# Substitutions in a minibinder against the bS18 alanine N-acetyltransferase

The starting design is a 67-residue minibinder modelled against bacterial [ribosomal protein bS18]-alanine N-acetyltransferase. Nothing here was tested at the bench: both the structures and the effects on binding are computed.

Target sequence: MEMPQKSPKVQIRPMKSEDLPAVLRIERETFSNPWSSRELVAAMEEPDCQAIAGVVDGRLAGYAMAWFLSEEVHIGNLAVAEMHRGKNIGSALLRAILKKAEGAHVARLTLEVRASNEAAQALYRAHGFREVAIRKAYYLRPREDALVMMKGL

Starting binder: MPRVEFVRVDKKNNVYVFRLEDGRELRVLRSYRGAFVFLKDGAFYLYVRGESYEIVDVSREDALNAF

The binder's Arg30, Ser31 and Arg33 lie in one loop. Arg30 and Ser31, along with Asn14 from strand 2, meet the target loop running from Lys136 to Leu140, while Arg33 reaches target Glu27, Phe31 and Trp35. The binder's Phe36, Phe38 and Tyr47 form a strand surface around target Leu69. Nearby, its Lys40 and Asp41 meet target Ser70 and Glu71, and its C-terminal backbone hydrogen-bonds to target Arg135.

Each step is compared with the baseline, meaning the best design up to that point.

## Step 1: R33F

Against the baseline, R33F is predicted to bind more weakly. The binder's Arg33 forms a salt bridge with target Glu27, lies against Phe31 and Trp35, and hydrogen-bonds to the Asn33 backbone. Phenylalanine keeps the target's Trp35 and touches Gly76 and Asn77, but its ring has neither a charge nor a donor, which probably explains the drop.

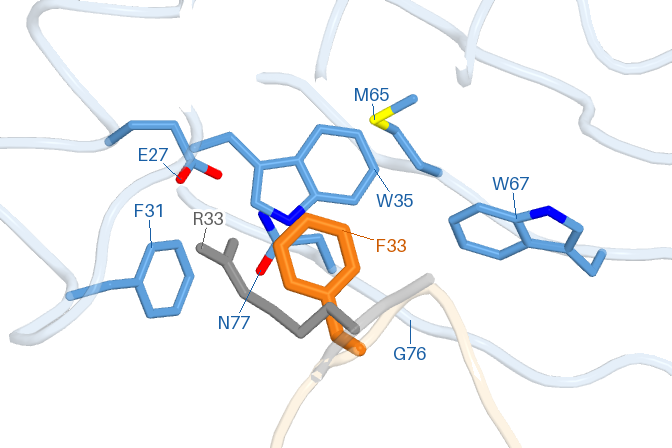
R33F near target Glu27, Phe31 and Trp35, with the old side chain in gray, the new one in orange and target residues in blue. Dashes in these pictures mark polar contacts in a single prediction; only those that persist from model to model count as bonds in the text.

## Step 2: S31E

In the S31E variant, the modelled interaction is preserved. Like serine, glutamate rests against target Tyr138 and Tyr139. It also reaches target Asn33 and Leu140, hydrogen-bonding to the latter's backbone. These additions bring no clear gain, perhaps because confining a charged, flexible side chain has its own cost. Ser31 stays.

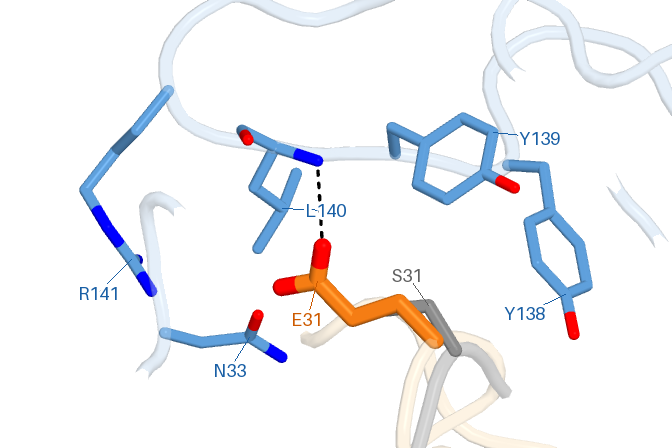
S31E beside target Asn33, Tyr138, Tyr139 and Leu140.

## Step 3: R33Q

For R33Q, the prediction is much weaker binding. Glutamine touches target Trp35, Gly76 and Asn77, but loses the Glu27 salt bridge, the Phe31 contact and the bond to the Asn33 backbone. Polarity alone seems insufficient: glutamine lacks arginine's charge and reach, as well as phenylalanine's broad face.

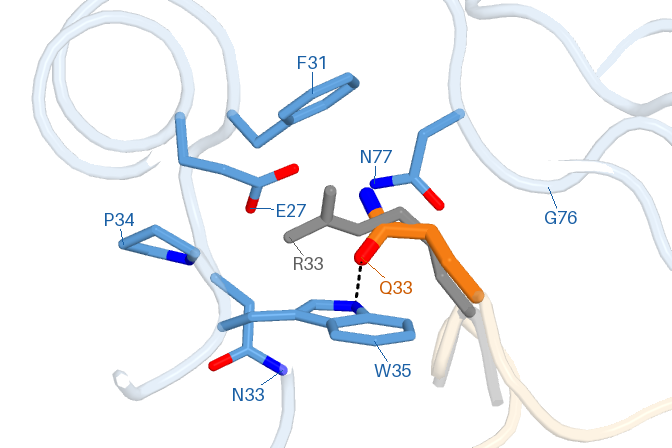
R33Q with target Glu27, Phe31, Asn33 and Trp35.

## Step 4: V15E

We'd expect V15E to bind on par with the baseline, so it is not adopted. Neither side chain at this strand 2 position makes steady contact with the target. The backbone hydrogen bond from binder Asp41 to target Glu71 disappears, as it does with R33F and R33Q, so its loss need not signal a poorer design.

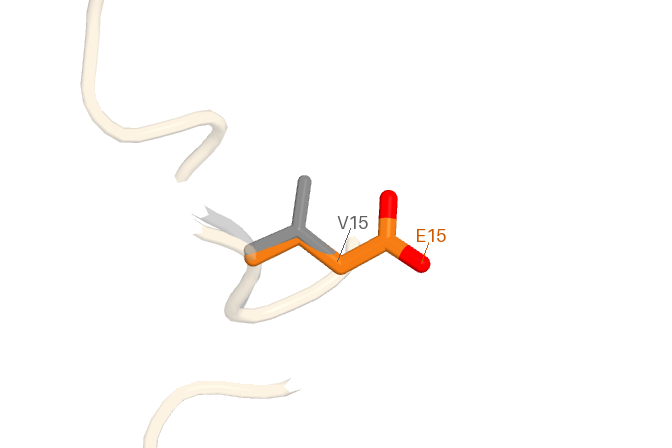
V15E, with no target residue close enough to draw.

## Step 5: R30E

In the model, R30E appears to compromise binding. The binder's Arg30 donates hydrogen bonds to the backbone of target Lys136 and Ala137. Glutamate keeps the contacts with target Tyr138, but a carboxylate cannot donate to backbone carbonyls, the likely problem. Binder Asn14 also trades its bond to the target's Tyr138 backbone for one to Arg143.

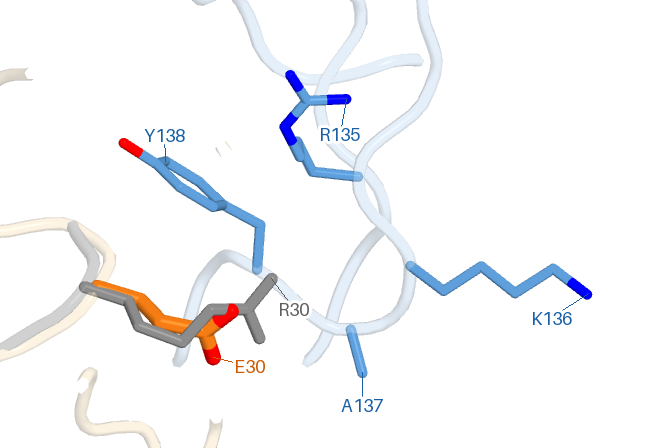
R30E alongside target Lys136, Ala137 and Tyr138.

## Step 6: N14E

N14E comes out weaker than the baseline in predicted binding. Glutamate stays against target Leu140 and gains a salt bridge with Arg143, but gives up asparagine's hydrogen bond to the Tyr138 backbone. Binder Ser31 also loses touch with target Tyr139. A new charge pair, possibly well exposed to water, seems a poor trade for that close fit.

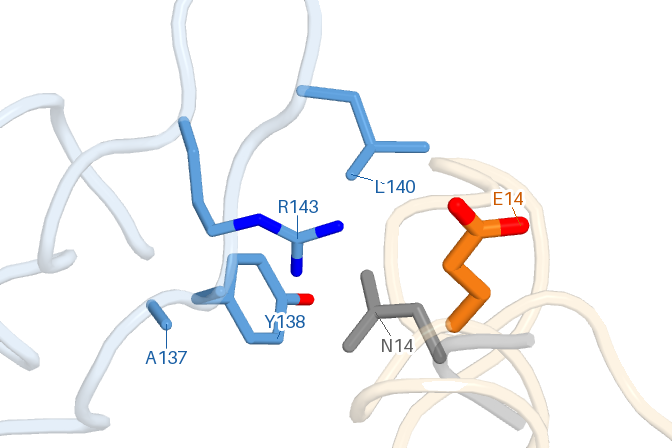
N14E near target Tyr138, Leu140 and Arg143.

## Step 7: L39V

With L39V, the computed interaction holds steady. The binder's Leu39, on strand 4, only grazes target Glu71, Glu72 and Arg108, and valine still brushes the last two. There is apparently little side-chain contact to lose, and the baseline keeps leucine.

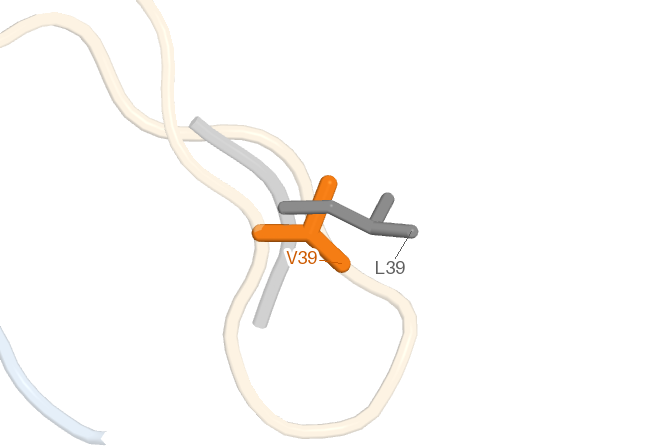
L39V, with no target residue near enough to be shown.

## Step 8: S31I

The predicted call on S31I is reduced binding. Isoleucine touches target Asn33, Tyr138 and Leu140 but leaves Tyr139. Its neighbors suffer too: binder Asn14 loses target Leu140, and binder Arg30 loses its bond to the target's Lys136 backbone. Since the longer glutamate is tolerated, the trouble may be branching close to the backbone, or hydrophobicity, more than length.

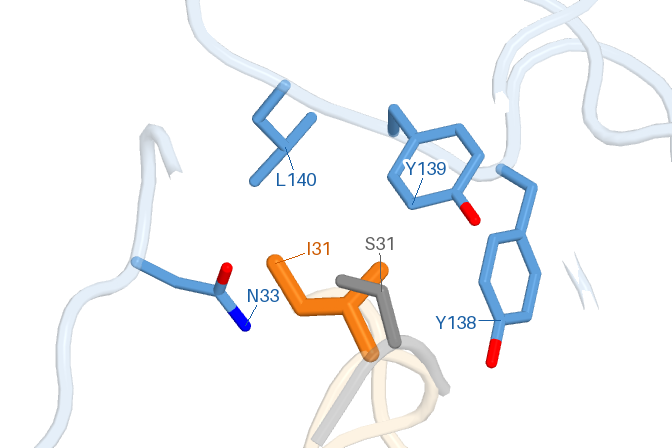
S31I among target Asn33, Tyr138, Tyr139 and Leu140.

## Step 9: F38M

For F38M, we'd expect weaker binding than the baseline's. Methionine retains phenylalanine's contact with target Leu69 and adds Glu72, but the binder's Lys40 and Asp41 come away from target Ser70 and Glu71. A flexible chain may support this edge of the interface less well than a flat, rigid ring.

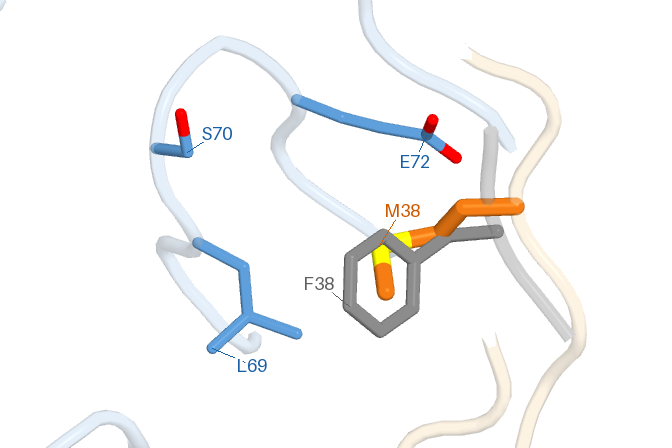
F38M next to target Leu69, Ser70 and Glu72.

## Step 10: A66G

By the model's account, A66G boosts binding. The binder's Ala66, next to the C-terminus, has no steady target contact, whereas glycine makes a backbone hydrogen bond to target Arg135. Glycine's extra freedom plausibly lets the tail settle there. Elsewhere, binder Ser31 gains backbone bonds to target Asn33 and Tyr138, while binder Arg30 loses its backbone bond to Tyr138. A66G joins the baseline.

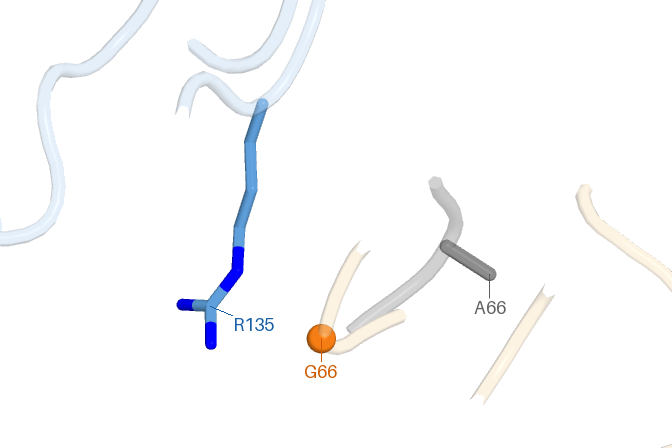
A66G near target Arg135, with the old binder laid onto the new pose.

## Step 11: Y32V

Relative to the new baseline, Y32V is predicted to be a weaker binder. In this design, the binder's loop residue Tyr32 lies against target Trp35. Valine makes no steady target contact, presumably because it is too short to reach the indole ring.

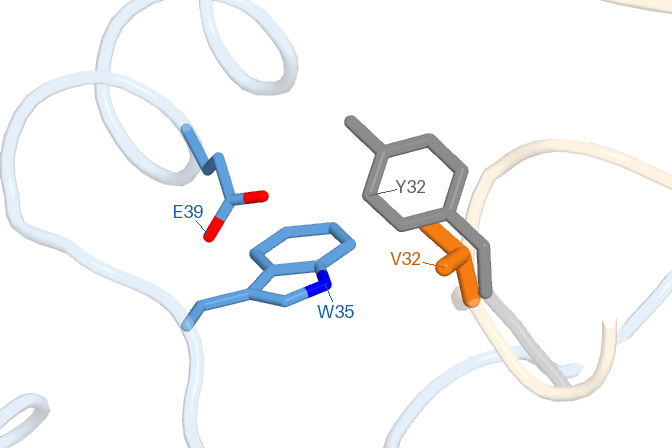
Y32V near target Trp35 and Glu39.

## Step 12: Y47R

In the Y47R variant, the modelled interaction is weakened. The binder's Tyr47, on strand 5, covers target Trp67 and Leu69 and hydrogen-bonds to Glu46 and Trp67. Arginine forms salt bridges with target Glu46 and Asp48 but abandons the nonpolar patch. Covering that patch appears to be worth more than pairing with the acids beside it.

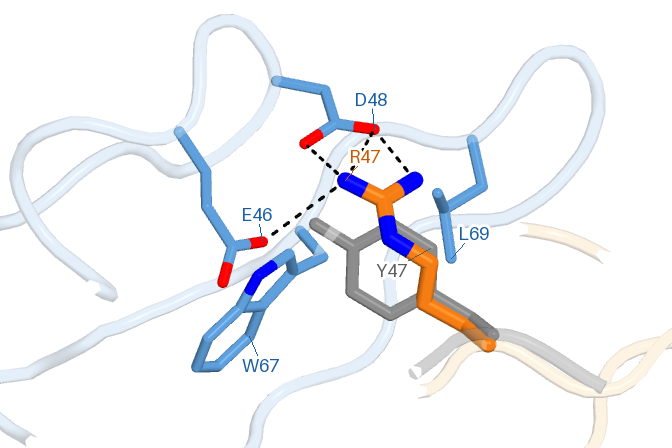
Y47R with target Glu46, Asp48, Trp67 and Leu69.

## Step 13: R33Y

R33Y is predicted to reduce binding. Tyrosine matches the contacts that arginine makes in this baseline with target Phe31, Trp35, Gly76 and Asn77. It lacks the Glu27 salt bridge and the bond to the target's Asn33 backbone, which suggests that filling the site is only part of arginine's job.

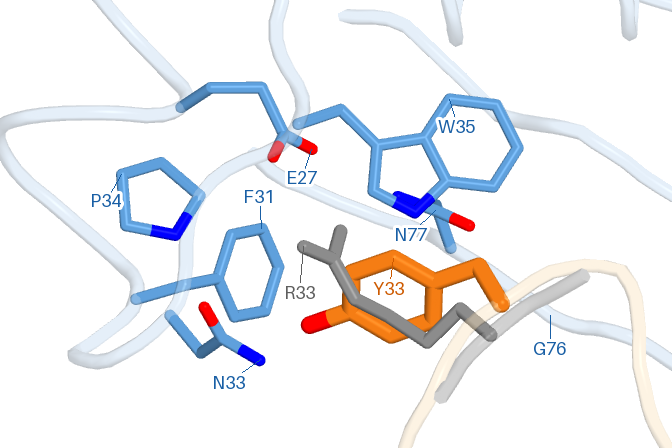
R33Y among target Glu27, Phe31, Asn33 and Trp35.

## Step 14: K40S

We'd expect K40S to bind far more weakly than the baseline. The binder's Lys40, on strand 4, rests against target Ser70. With serine, the model cannot place the binder reliably, so there are no new contacts to interpret. Lysine's charge might offset the repulsion between binder Asp41 and target Glu71, but that is conjecture, and the Ser70 contact alone hardly explains so large an effect.

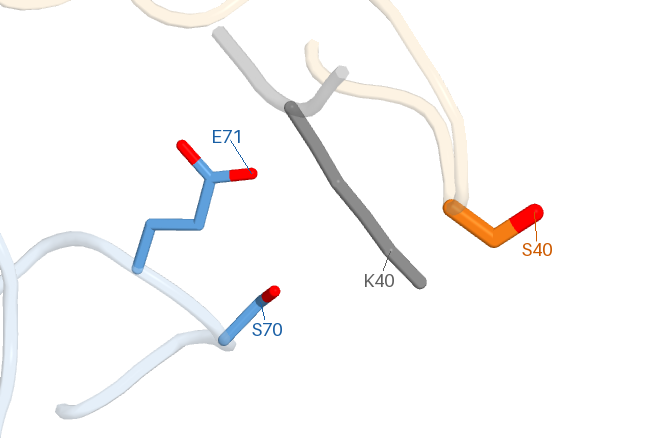
K40S near target Ser70 and Glu71, with the variant laid onto the earlier design's pose.

## Step 15: Y47N

The calculation has Y47N severely compromising binding. Asparagine still touches target Leu69 but loses Trp67 and tyrosine's bond to Glu46. The backbone of binder Gly50 picks up target Glu46 instead, to little apparent benefit. Asparagine offers neither the ring nor arginine's salt bridges, which may be why it fares so badly.

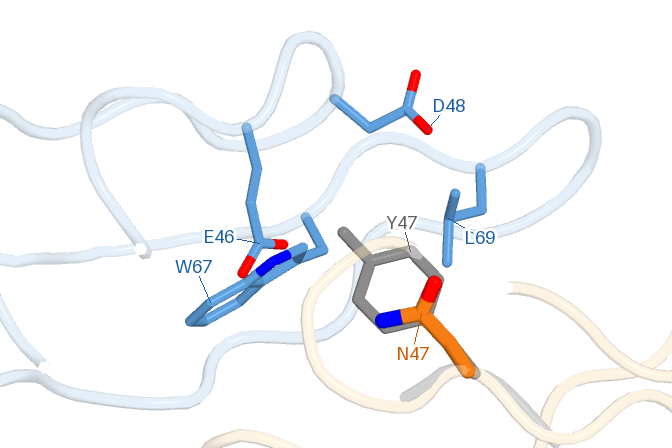
Y47N near target Glu46, Trp67 and Leu69.

## Step 16: Y32K

Y32K and the baseline are equivalent in predicted binding. Lysine keeps tyrosine's contact with target Trp35, adds hydrogen bonds involving Asn33, Pro34 and Trp35, and forms a salt bridge with Glu39. Taken with the valine result, this suggests that reaching Trp35 matters more than being aromatic. The extra polar contacts yield no net gain, and Tyr32 stays.

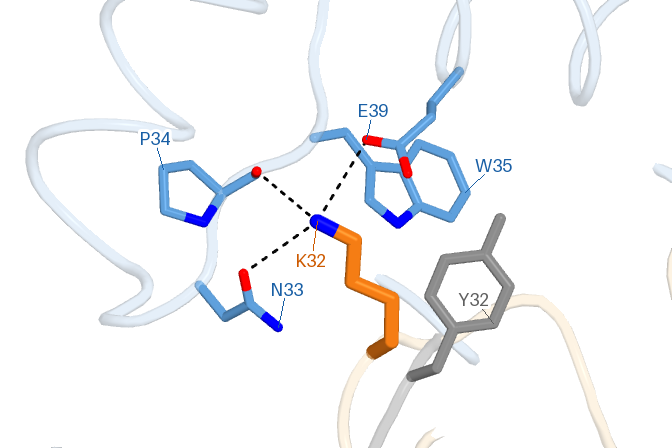
Y32K beside target Asn33, Pro34, Trp35 and Glu39.

## Step 17: S31A

With S31A, the predicted interaction is maintained. Alanine reproduces serine's backbone hydrogen bonds to target Asn33 and Tyr138, and its contacts with Tyr138 and Tyr139. The hydroxyl therefore looks dispensable, though removing it brings no advantage and the baseline is unchanged.

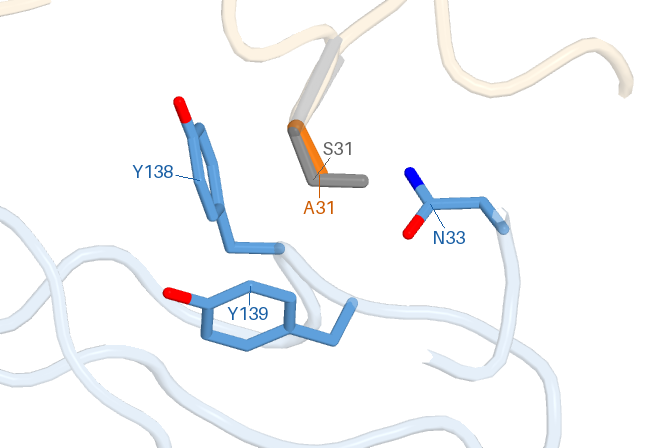
S31A with target Asn33, Tyr138 and Tyr139.

## Step 18: F38Y

The predicted call on F38Y is enhanced binding. Tyrosine keeps a ring against target Leu69 and extends to Glu72. Methionine also reaches Glu72, so that contact alone is unlikely to be the reason; retaining the ring while adding a polar tip may be. The binder's tail shifts as well, with the Ala63 and Leu64 backbones replacing Gly66 as partners of target Arg135. F38Y is carried forward alongside A66G.

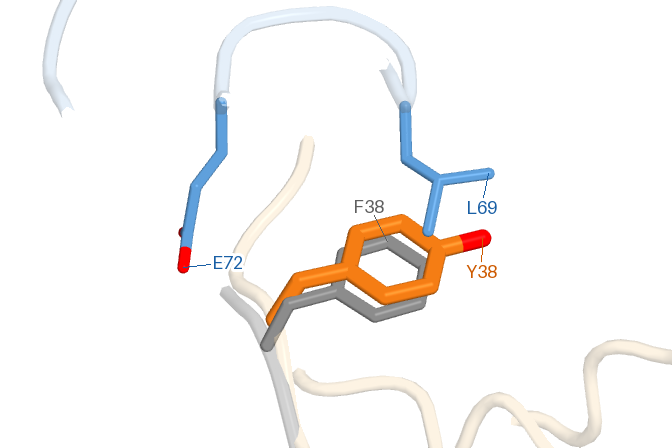
F38Y beside target Leu69 and Glu72.

## Step 19: R33P

For R33P, we'd expect much weaker binding than the baseline's. Proline touches target Trp35, Gly76 and Asn77 but loses Glu27, Phe31 and the Asn33 backbone. Farther away, binder Tyr16 leaves target Tyr138, and the tail's Ala63 and Leu64 release target Arg135. Besides removing the charge, proline restricts the loop backbone, which could account for the wider disturbance.

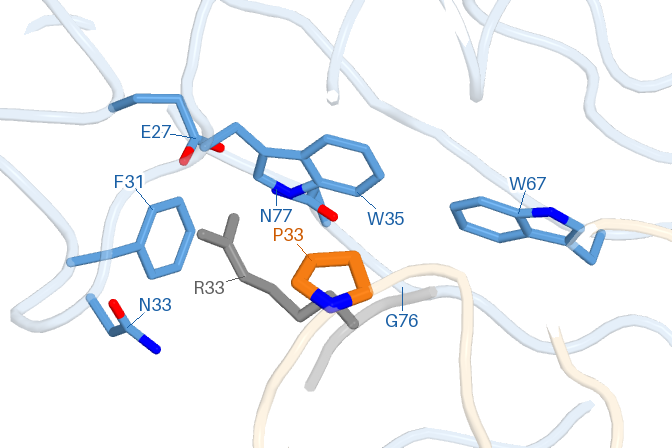
R33P near target Glu27, Phe31, Asn33 and Trp35.

## The resulting design

The best design overall carries A66G and F38Y. It is predicted to bind better than the starting design, and its interface is modelled with confidence.

Final binder: MPRVEFVRVDKKNNVYVFRLEDGRELRVLRSYRGAFVYLKDGAFYLYVRGESYEIVDVSREDALNGF

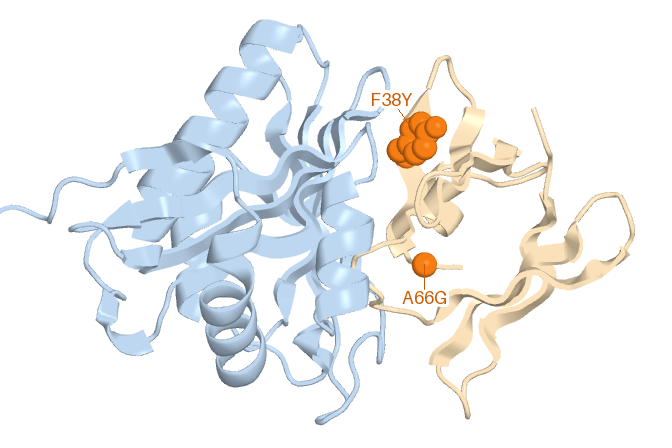
The whole final complex, with the target in pale blue, the binder in pale orange and the side chains that differ from the start as orange spheres.

## What this target wants from a binder

The predictions favor arginine at binder position 33, where it pairs with target Glu27, lies against Phe31 and Trp35, and bonds to the Asn33 backbone. Aromatic replacements lose ground, and glutamine and proline lose much more. Along the target's Lys136–Leu140 loop, they favor hydrogen-bond donors, namely the binder's Arg30 and Asn14, over glutamate.

Around target Trp67 and Leu69, the model prefers aromatic rings, with tyrosine at binder positions 38 and 47 able to reach the neighboring acids too. Binder Phe36 shares this patch but was not varied. Lys40 is best kept, although the reason is uncertain and only serine was tried in its place. Glycine at binder position 66 is favored, possibly because a flexible tail can present its backbone to target Arg135.

Binder position 32 seems to need enough length to reach target Trp35, and position 31 accepts serine, alanine or glutamate but disfavors isoleucine. Positions 15 and 39 tolerate the substitutions tried. Above all, the predictions argue against giving up ring contacts or bonds to the target backbone just to gain a salt bridge.